# A nanobody against a bacterial glutathione S-transferase-related transmembrane protein

## The starting design and how it sits

The target was a glutathione S-transferase-related transmembrane protein from bacteria; the sequence used may be one domain of it. The binder was a nanobody, a single antibody domain that reaches its target mainly through three loops, CDR1, CDR2 and CDR3. Both chains are numbered sequentially from their first residue.

Target sequence: MTSTATTSATHELSLSRTLAAPRHAVFRAWTDPTLLKQWFAPRPWSVSEAKLDVRPGGSNFIVMRSPDGQDYPNRGVYLEVVENERLVITDAYSEAWVPSEKPFITIILTFEEEVGDPGKTRYTARVRHWTAEDRETHEGMGFHEGWGRCTDQLEELAARL

Starting nanobody sequence: QVQLQESGGGLVQAGGSLRLSCAASGRTSSINIMGWFRQAPGKEREFVTAISPMGGVLNYADSVKGRFTISRDNAKNTAYLQMNSLKPEDTAVYYCAGSRGYRPYREEDYDYWGQGTQVTVSS

In silico complex, binder last:
Amino acid sequence: MTSTATTSATHELSLSRTLAAPRHAVFRAWTDPTLLKQWFAPRPWSVSEAKLDVRPGGSNFIVMRSPDGQDYPNRGVYLEVVENERLVITDAYSEAWVPSEKPFITIILTFEEEVGDPGKTRYTARVRHWTAEDRETHEGMGFHEGWGRCTDQLEELAARL
Amino acid sequence: QVQLQESGGGLVQAGGSLRLSCAASGRTSSINIMGWFRQAPGKEREFVTAISPMGGVLNYADSVKGRFTISRDNAKNTAYLQMNSLKPEDTAVYYCAGSRGYRPYREEDYDYWGQGTQVTVSS
């Protein structure tokens, strides 16, 4: 399946893929904490904790664990939740509506049925940054490789749901 | 409750090499980015390089590209700066810094700072 990383604005990085799984499974993998823990971190990293209050204004808390056991917590809130279609998540707030000290990204996810094939999902992740410099930083951190690997893991899990 | 301690500074001839270390202690899980800054006499402190927890190098200042290499050992909570082909203009106090965020370039984005280690490059 093809994946493309596109730059649609100076502040945005993106990934578009057709996933071999129906969109309800892909969406569920993003919104069920037990499932999210199985795919969200690029192996050999793992997710040690996931607490997802999937509603507009609900908290998003995910702890990534390095292979040697160090924890890296991430906090944010959901801005939009449209079942099986769309999620928007930001780290601009650590919970509604407590501003974060160091916001970095807002993630816009869309899940569309592949034309003529409801067993597949046209999956798009658009990641917006506050500045072009932040976008360049995120790309230099390995956005394309890291999100690509995690998307492979997502597809594998969602295909089994 | 994070402490950063630099080591490895000193006097070196132009063209030589040094390796700086920055050991983090305390609540190190609050450190996402580790970075190096430097301040030459009479100048403002400037960004040198930074590294993410996953090992991605976030950038190098143009003046050090190809000569300096940052690395990170998460098990030891330590970042390293390998400095090769040193020039007299690299003379500065080198500061290790840690950030709870992901923005590497500006001093105000870093929450934790070491005391600095002197690097002097003689001609």
């Amino acid at each position: 399946m093809t994946s493309t990383a596109t730059t649609s604005a100076t502040h945005e990085l993106s990934l578009s893929r057709t996933l071999a799984a129906p969109r309800h499974a892909v969406f569920r993998a993003w919104t069920d904490p037990t499932l999210l823990k199985q795919w969200f971190a690029p192996r050999p990293w793992s997710v040690s904790e996931a607490k997802l209050d999937v509603r507009p204004g609900g908290s998003n808390f995910i702890v990534m664990r390095s292979p040697d056991g160090q924890d890296y917590p991430n906090r944010g809130v959901y801005l939009e939740v449209v079942e099986n279609e769309r999620l928007v998540i930001t780290d601009a707030y650590s919970e509604a509506w407590v501003p974060s000290e160091k916001p970095f990204i807002t993630i816009i996810l869309t899940f569309e049925e592949e034309v003529g094939d409801p067993g597949k999902t046209r999956y798009t992740a658009r990641v917006r940054h506050w500045t072009a410099e932040d976008r360049e930083t995120h790309e230099g951190m390995g956005f394309h490789e890291g999100w690509g690997r995690c998307t492979d893991q997502l597809e594998e899990l969602a295909a089994r749901l | 409750q994070v402490q950063l301690q630099e080591s490895g500074g000193g006097l070196v001839q132009a063209g030589g090499s040094l390796r700086l270390s920055c050991a983090a202690s305390g609540r190190t899980s609050s450190i996402n980015i580790m970075g190096w800054f430097r301040q030459a006499p009479g100048k403002e402190r400037e960004f040198v390089t930074a590294i993410s927890p996953m090992g991605g190098v976030l950038n190098y200042a143009d003046s050090v590209k190809g000569r300096f290499t940052i690395s990170r050992d998460n098990a030891k909570n330590t970042a390293y700066l390998q400095m090769n082909s040193l020039k007299p203009e690299d003379t500065a106090v080198y500061y290790c810094a840690g950030s709870r965020g992901y923005r590497p370039y500006r001093e105000e984005d870093y929450d934790y700072w070491g005391q600095g280690t002197q690097v002097t490059v003689s001609s």

All structures and binding effects described here were computed with a model; none was measured in a laboratory.

In the modelled complex, CDR2 lay over an apolar part of the target. Binder P53 rested against target Y72, M54 against P42 and W45, and L58 against T137 and M141. CDR3 covered a more charged area. There, binder R100 paired with target E101, R103 with D134, and D111 with K102, while the backbone of D109 hydrogen-bonded to K102. Between these charges, binder Y102 lay against F104 and M141, P104 against T137, and Y105 against E133. Framework residues D73 and A75 sat near target D68, with D73 bringing a like charge close to it.

## The CDR2 tip and the acidic end of CDR3

The first variant, M54F/G101R, changed two loops at once. M54, at the tip of CDR2, touched target P42 and W45; G101, in CDR3, made only slight contact with K102. Predicted binding was reduced, and the working design stayed as it was. The model could not place this variant reliably, so its new contacts are unknown. A larger ring at 54 and a long, charged chain at 101 may both have been hard to fit, but the pair cannot be separated here.

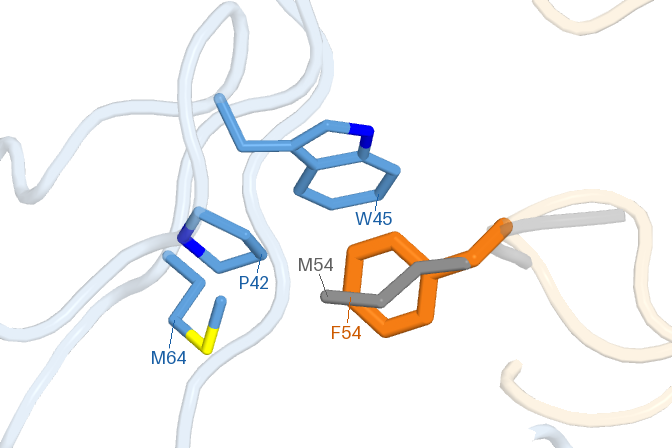
M54F laid onto the earlier design's pose, near target P42, W45 and M64; the old side chain is gray, the new one orange and the target's residues blue. Throughout, dashed lines are the polar contacts of just the one model drawn; the text goes by what most predictions agree on, which may be fewer bonds.

Near the end of CDR3, D111 formed a salt bridge with target K102, although it also sat close to the like-charged E101. The next variant was D111L. It was predicted to diminish binding, so D111 was kept. Again there was no reliable pose to read. Leucine carries no charge, and the likely cost was the loss of an acidic partner for K102.

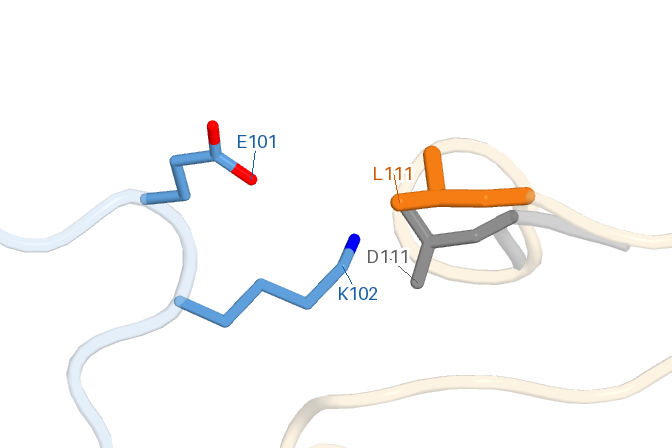
D111L laid onto the earlier design's pose, near target E101 and K102.

D111K put a basic residue at the same place, where the aspartate had faced both K102 and E101. Here too predicted binding was reduced, and the aspartate remained in the working design. The variant's placement was uncertain. Lysine could in principle have suited E101, but it would also have set a positive charge near K102, which probably counted against it.

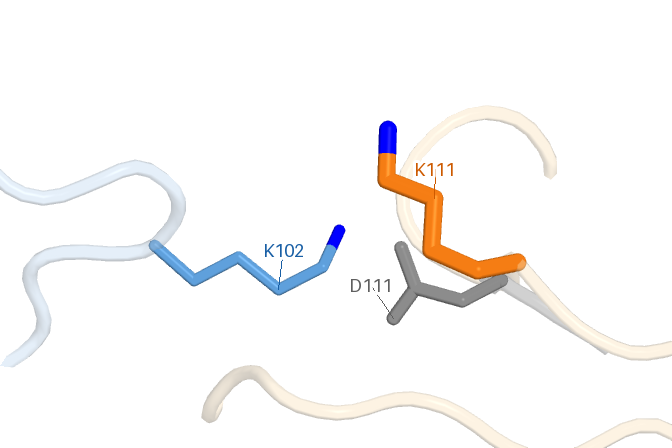
D111K laid onto the earlier design's pose, near target K102.

## CDR1 and the apolar patch under CDR2

T28L moved attention to CDR1, where T28 made no more than passing contact with target Q70. This substitution was predicted to boost binding strongly, and L28 was carried forward. Yet the leucine had no lasting contact with the target. The contacts therefore do not explain the gain; an effect within the nanobody itself is possible but was not shown.

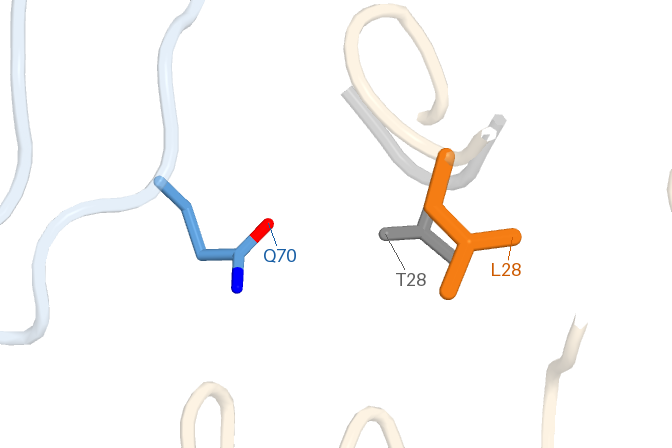
T28L in CDR1, near target Q70.

With L28 in place, M54A shortened the side chain at the CDR2 tip that lay against P42 and W45. Predicted binding was strongly reduced, and M54 was retained. No dependable pose came with the result. Alanine is much smaller than methionine, so it probably could not fill the same apolar contact with the proline and tryptophan.

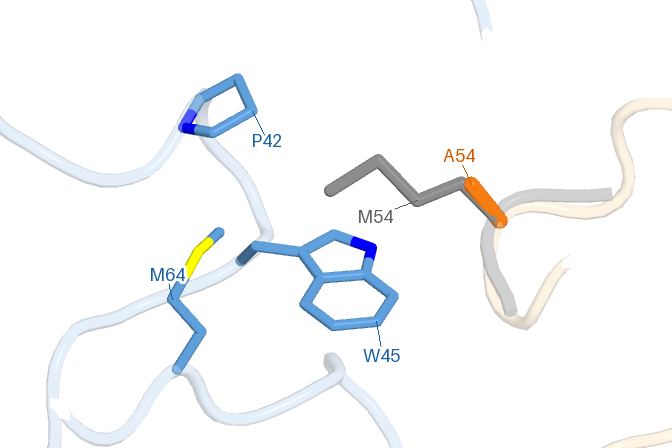
M54A laid onto the earlier design's pose, near target P42, W45 and M64.

L58T acted at the far end of CDR2, where L58 touched target T137 and M141. Predicted binding was improved, and T58 joined the working design. The threonine still met M141 but no longer T137. Around it, binder P53 reached W45, Y105 reached T137, and Y102 gave up M141 for a hydrogen bond to target N74. A smaller, more polar side chain may have let these neighbors settle better.

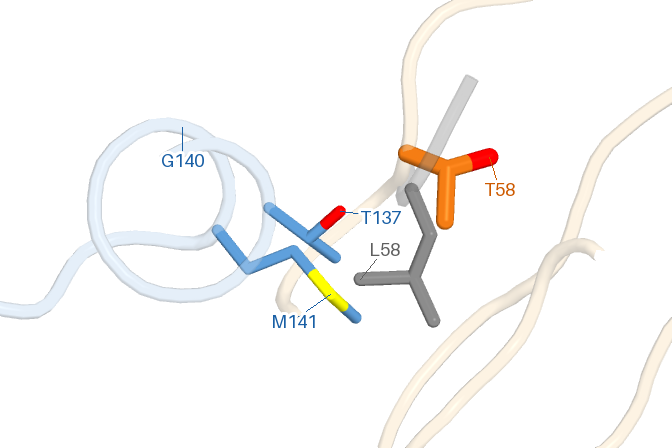
L58T in CDR2, near target T137, G140 and M141.

## CDR3 beside K102, and the middle of CDR2

At position 101 of CDR3, the glycine only grazed target K102. G101Y replaced it with a large aromatic residue. The variant was predicted to bind far more weakly, and G101 stayed. Y101 did gain contacts, a hydrogen bond to target E101 and packing against K102, and binder D109 now formed a salt bridge with K102. However, R100 lost its packing against K102, and Y102 lost its bond to target N74. The bulky ring probably crowded its neighbors, so its own contacts came at their expense.

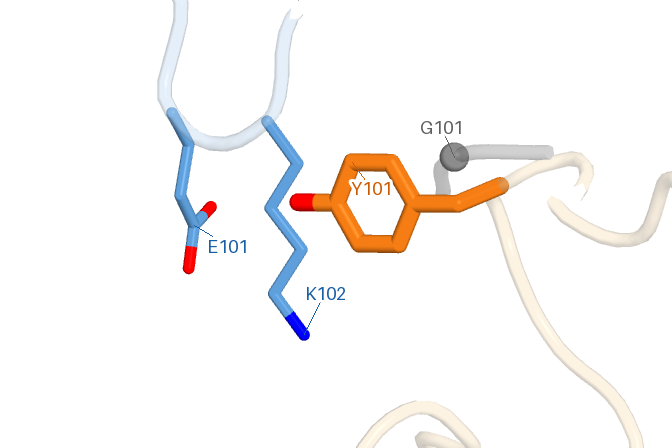
G101Y in CDR3, near target E101 and K102.

G56A was a much smaller change, in the middle of CDR2, where G56 lightly touched target M141. Predicted binding was essentially unchanged, and the glycine was kept. A56 made a firmer contact with M141, and binder R103 now lay against F104 as well. The added methyl group was evidently tolerated, but so small an apolar gain seems to have been worth little.

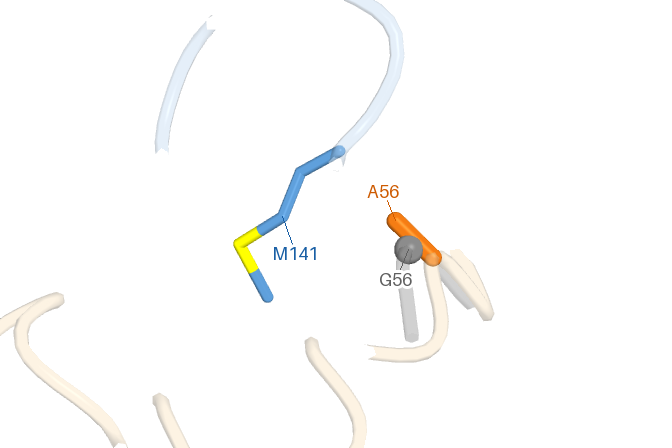
G56A in CDR2, near target M141.

R100Y removed a charge from CDR3. R100 had paired with target E101 while resting against K102, whose like charge was also close. The predicted effect on binding was negligible, and R100 was retained. The tyrosine hydrogen-bonded to E101 and still lay against K102. That bond, together with the removal of the like charge beside K102, may have made up for the missing salt bridge.

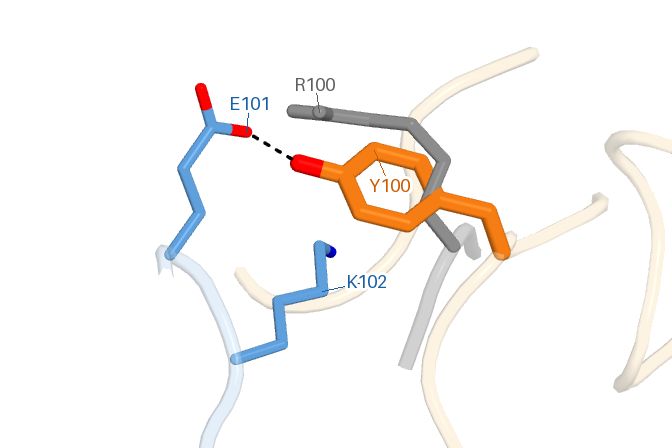
R100Y in CDR3, near target E101 and K102.

## CDR1 and the K102 backbone contact

S29P/D109H paired a change in CDR1 with one in CDR3. S29 made light contact with target D71, Y72 and P73, and D109 hydrogen-bonded to K102 through its backbone. Together, the substitutions were predicted to improve binding, and both were carried forward. P29 had no steady contact, while H109 kept the same backbone bond. Elsewhere, R103 touched F104 and R106 formed a salt bridge with target E133. Those new contacts fit the gain, but this variant alone could not say which substitution brought it.

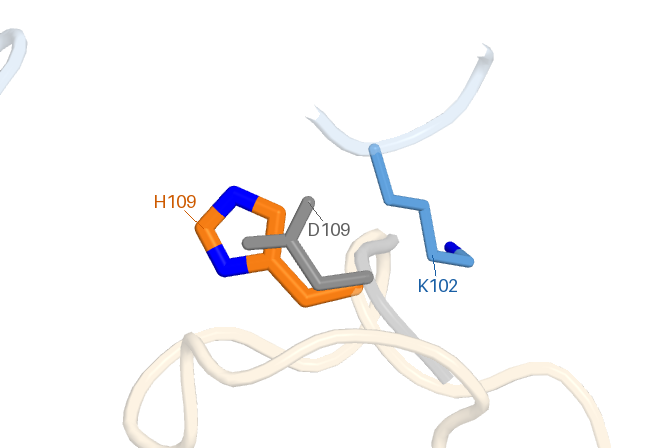
D109H in CDR3, near target K102.

G56A was then repeated in the new working design, where G56 still only brushed M141. Once more, predicted binding did not change appreciably, and G56 remained. A56 rested against M141 as it had before, with no other change in contacts. One methyl group on an already covered methionine probably added too little to matter.

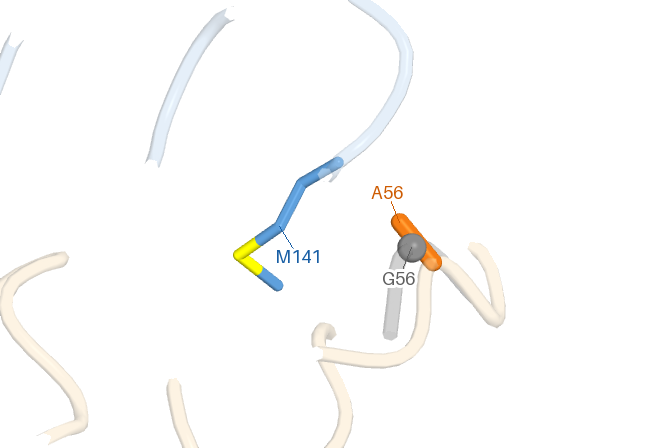
G56A in the updated working design, near target M141.

H109D restored the aspartate at 109 while leaving P29 in place, which made it a test of the earlier pair. H109 held K102 by its backbone. Predicted binding stayed about level, and H109 was kept. D109 made the same backbone bond, which depends little on the side chain. The comparison suggests that S29P accounted for most of the pair's predicted gain, although the contacts of P29 do not show how.

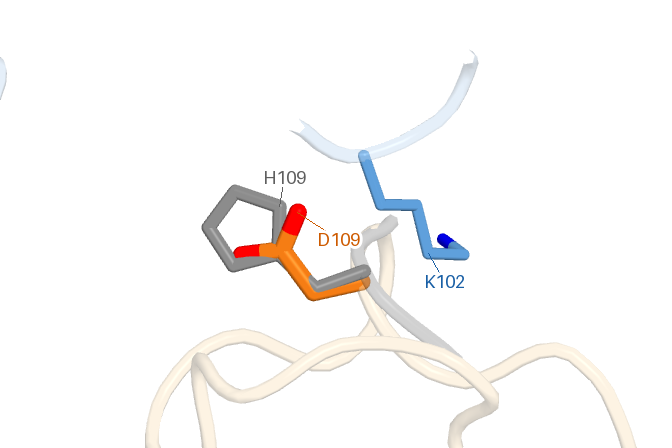
H109D in CDR3, near target K102.

## The middle of CDR3

Y105 lay against target E133 and T137. Y105G removed that entire side chain. Predicted binding was improved, and G105 entered the working design. The glycine had no lasting contact, and R100 no longer packed against K102, so the gain came despite a smaller list of contacts. Perhaps the large aromatic ring beside acidic E133 had been a poor fit, and the loop settled better without it.

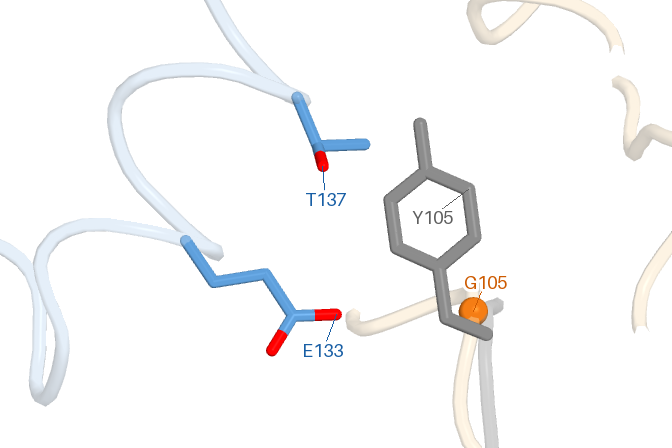
Y105G in CDR3, near target E133 and T137.

G101A made the smallest possible addition at 101, where the glycine still scarcely met K102. It was predicted to diminish binding severely, and G101 was retained. A101 made no steady contact, and binder R103 lost its packing against target D134. Since a single methyl group was enough, the loop probably needs the small size or the backbone freedom that only glycine offers.

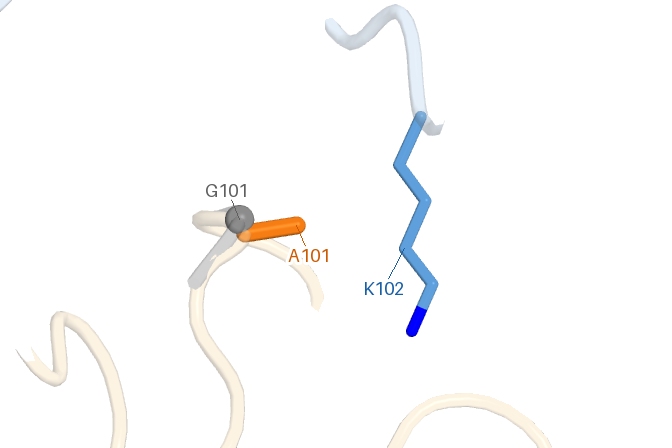
G101A in CDR3, near target K102.

G101Y was also tried again, now with P29, H109 and G105 present and the glycine still in slight contact with K102. Predicted binding was reduced, though less drastically than for G101A, and the glycine stayed. This time Y101 lay against target P73. S30 and N32 in CDR1 reached Y72, and S30 also hydrogen-bonded to Q70. In exchange, R100 lost its salt bridge with target E101, and the framework's N74 lost its hydrogen bond to Y72. The large side chain probably displaced contacts that mattered more than those it made.

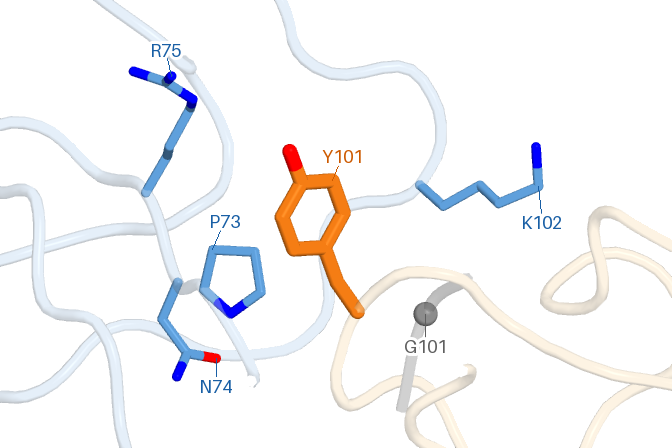
G101Y in the updated working design, near target P73, N74, R75 and K102.

## The edge of CDR2 and the start of CDR3

V57, in CDR2, lightly touched target G140 and M141. V57T kept a similar size but added a hydroxyl group. Predicted binding was unchanged for practical purposes, and V57 was kept. T57 made the same light contacts. At so marginal a position, the difference in polarity probably had little to act on.

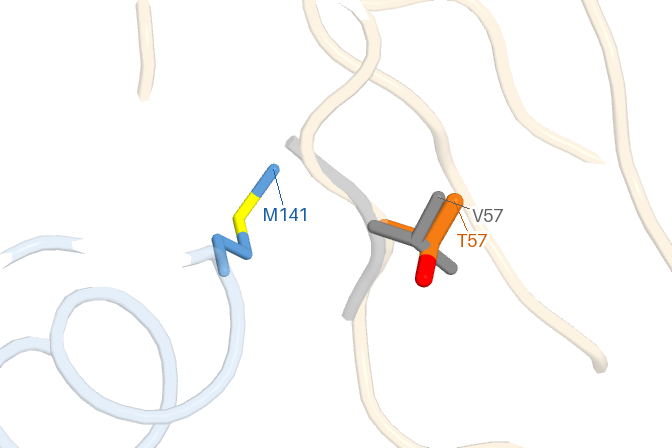
V57T in CDR2, near target M141.

Y102P replaced the CDR3 tyrosine that lay against target F104. A large drop in predicted binding followed, and Y102 was retained. The proline still touched F104, and S30 gained contact with Y72, but R103 no longer packed against D134. Proline lacks the tyrosine's aromatic ring and stiffens the backbone; either could have disturbed this part of the loop.

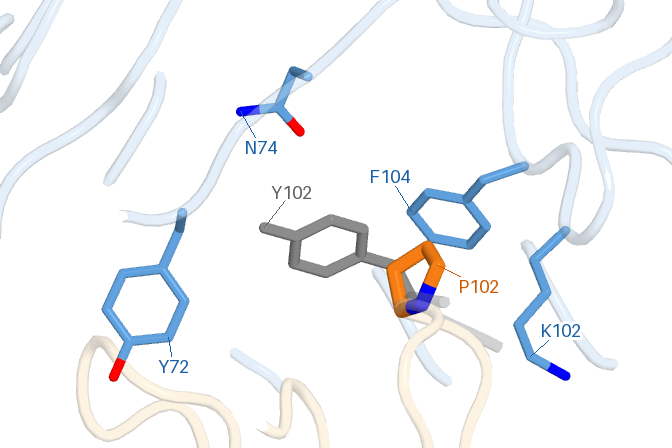
Y102P in CDR3, near target Y72, N74, K102 and F104.

S99, near the start of CDR3, had no steady contact with the target. S99V put an apolar, branched side chain there. The variant was predicted to bind much more weakly, and S99 stayed. V99 packed against K102, while I33 and P104 both reached M141. Meanwhile R100 lost its salt bridge with target E101, and the framework's N74 lost its bond to Y72. Valine's extra bulk probably disrupted the charged pairing next to it.

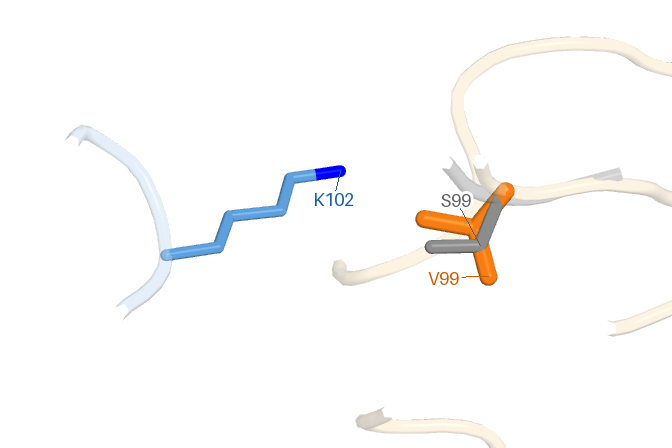
S99V in CDR3, near target K102.

The best design overall therefore carried T28L/S29P/L58T/Y105G/D109H. Its predicted binding was far better than that of the starting nanobody, and the model placed its interface with confidence.

Final nanobody sequence: QVQLQESGGGLVQAGGSLRLSCAASGRLPSINIMGWFRQAPGKEREFVTAISPMGGVTNYADSVKGRFTISRDNAKNTAYLQMNSLKPEDTAVYYCAGSRGYRPGREEHYDYWGQGTQVTVSS

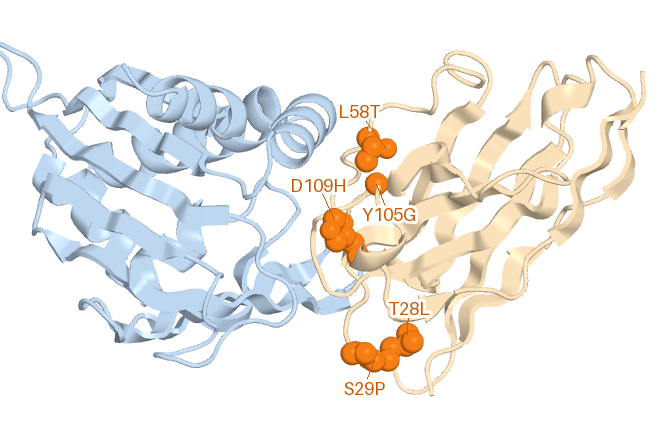
The whole final complex, with the target pale blue, the binder pale orange and the side chains that differ from the start shown as orange spheres.

## What this target wants from a binder

The predictions favored a nanobody that joined an apolar CDR2 to a charged CDR3. At the CDR2 tip, a long, flexible apolar side chain suited target P42 and W45: M54 was far better than alanine, while phenylalanine was tried only alongside G101R and remains unresolved. At 58, the smaller, more polar threonine was preferred to leucine. Positions 56 and 57 tolerated small changes without benefit.

In CDR3, the predictions favored an acid at 111 to face K102, since both leucine and lysine did worse. Position 100 needed a partner for target E101, and either arginine or tyrosine served. Position 109 held K102 through its backbone, so aspartate and histidine were nearly equivalent. R103 and R106 paired with target D134 and E133 in the final model, but neither was varied, so their importance is only inferred.

Some positions mattered for what they left out. Glycine was favored at 101, where alanine and tyrosine both did harm and arginine failed in company with M54F. Serine was favored over valine at 99, and glycine over tyrosine at 105. Y102, by contrast, should stay aromatic rather than become proline.

In CDR1, L28 and probably P29 helped without steady contacts of their own. The broader lesson is that adding contacts is not the same as improving predicted binding: here, bulk near R100 tended to cost more than it gave. Whether any of these designs truly binds is still unknown.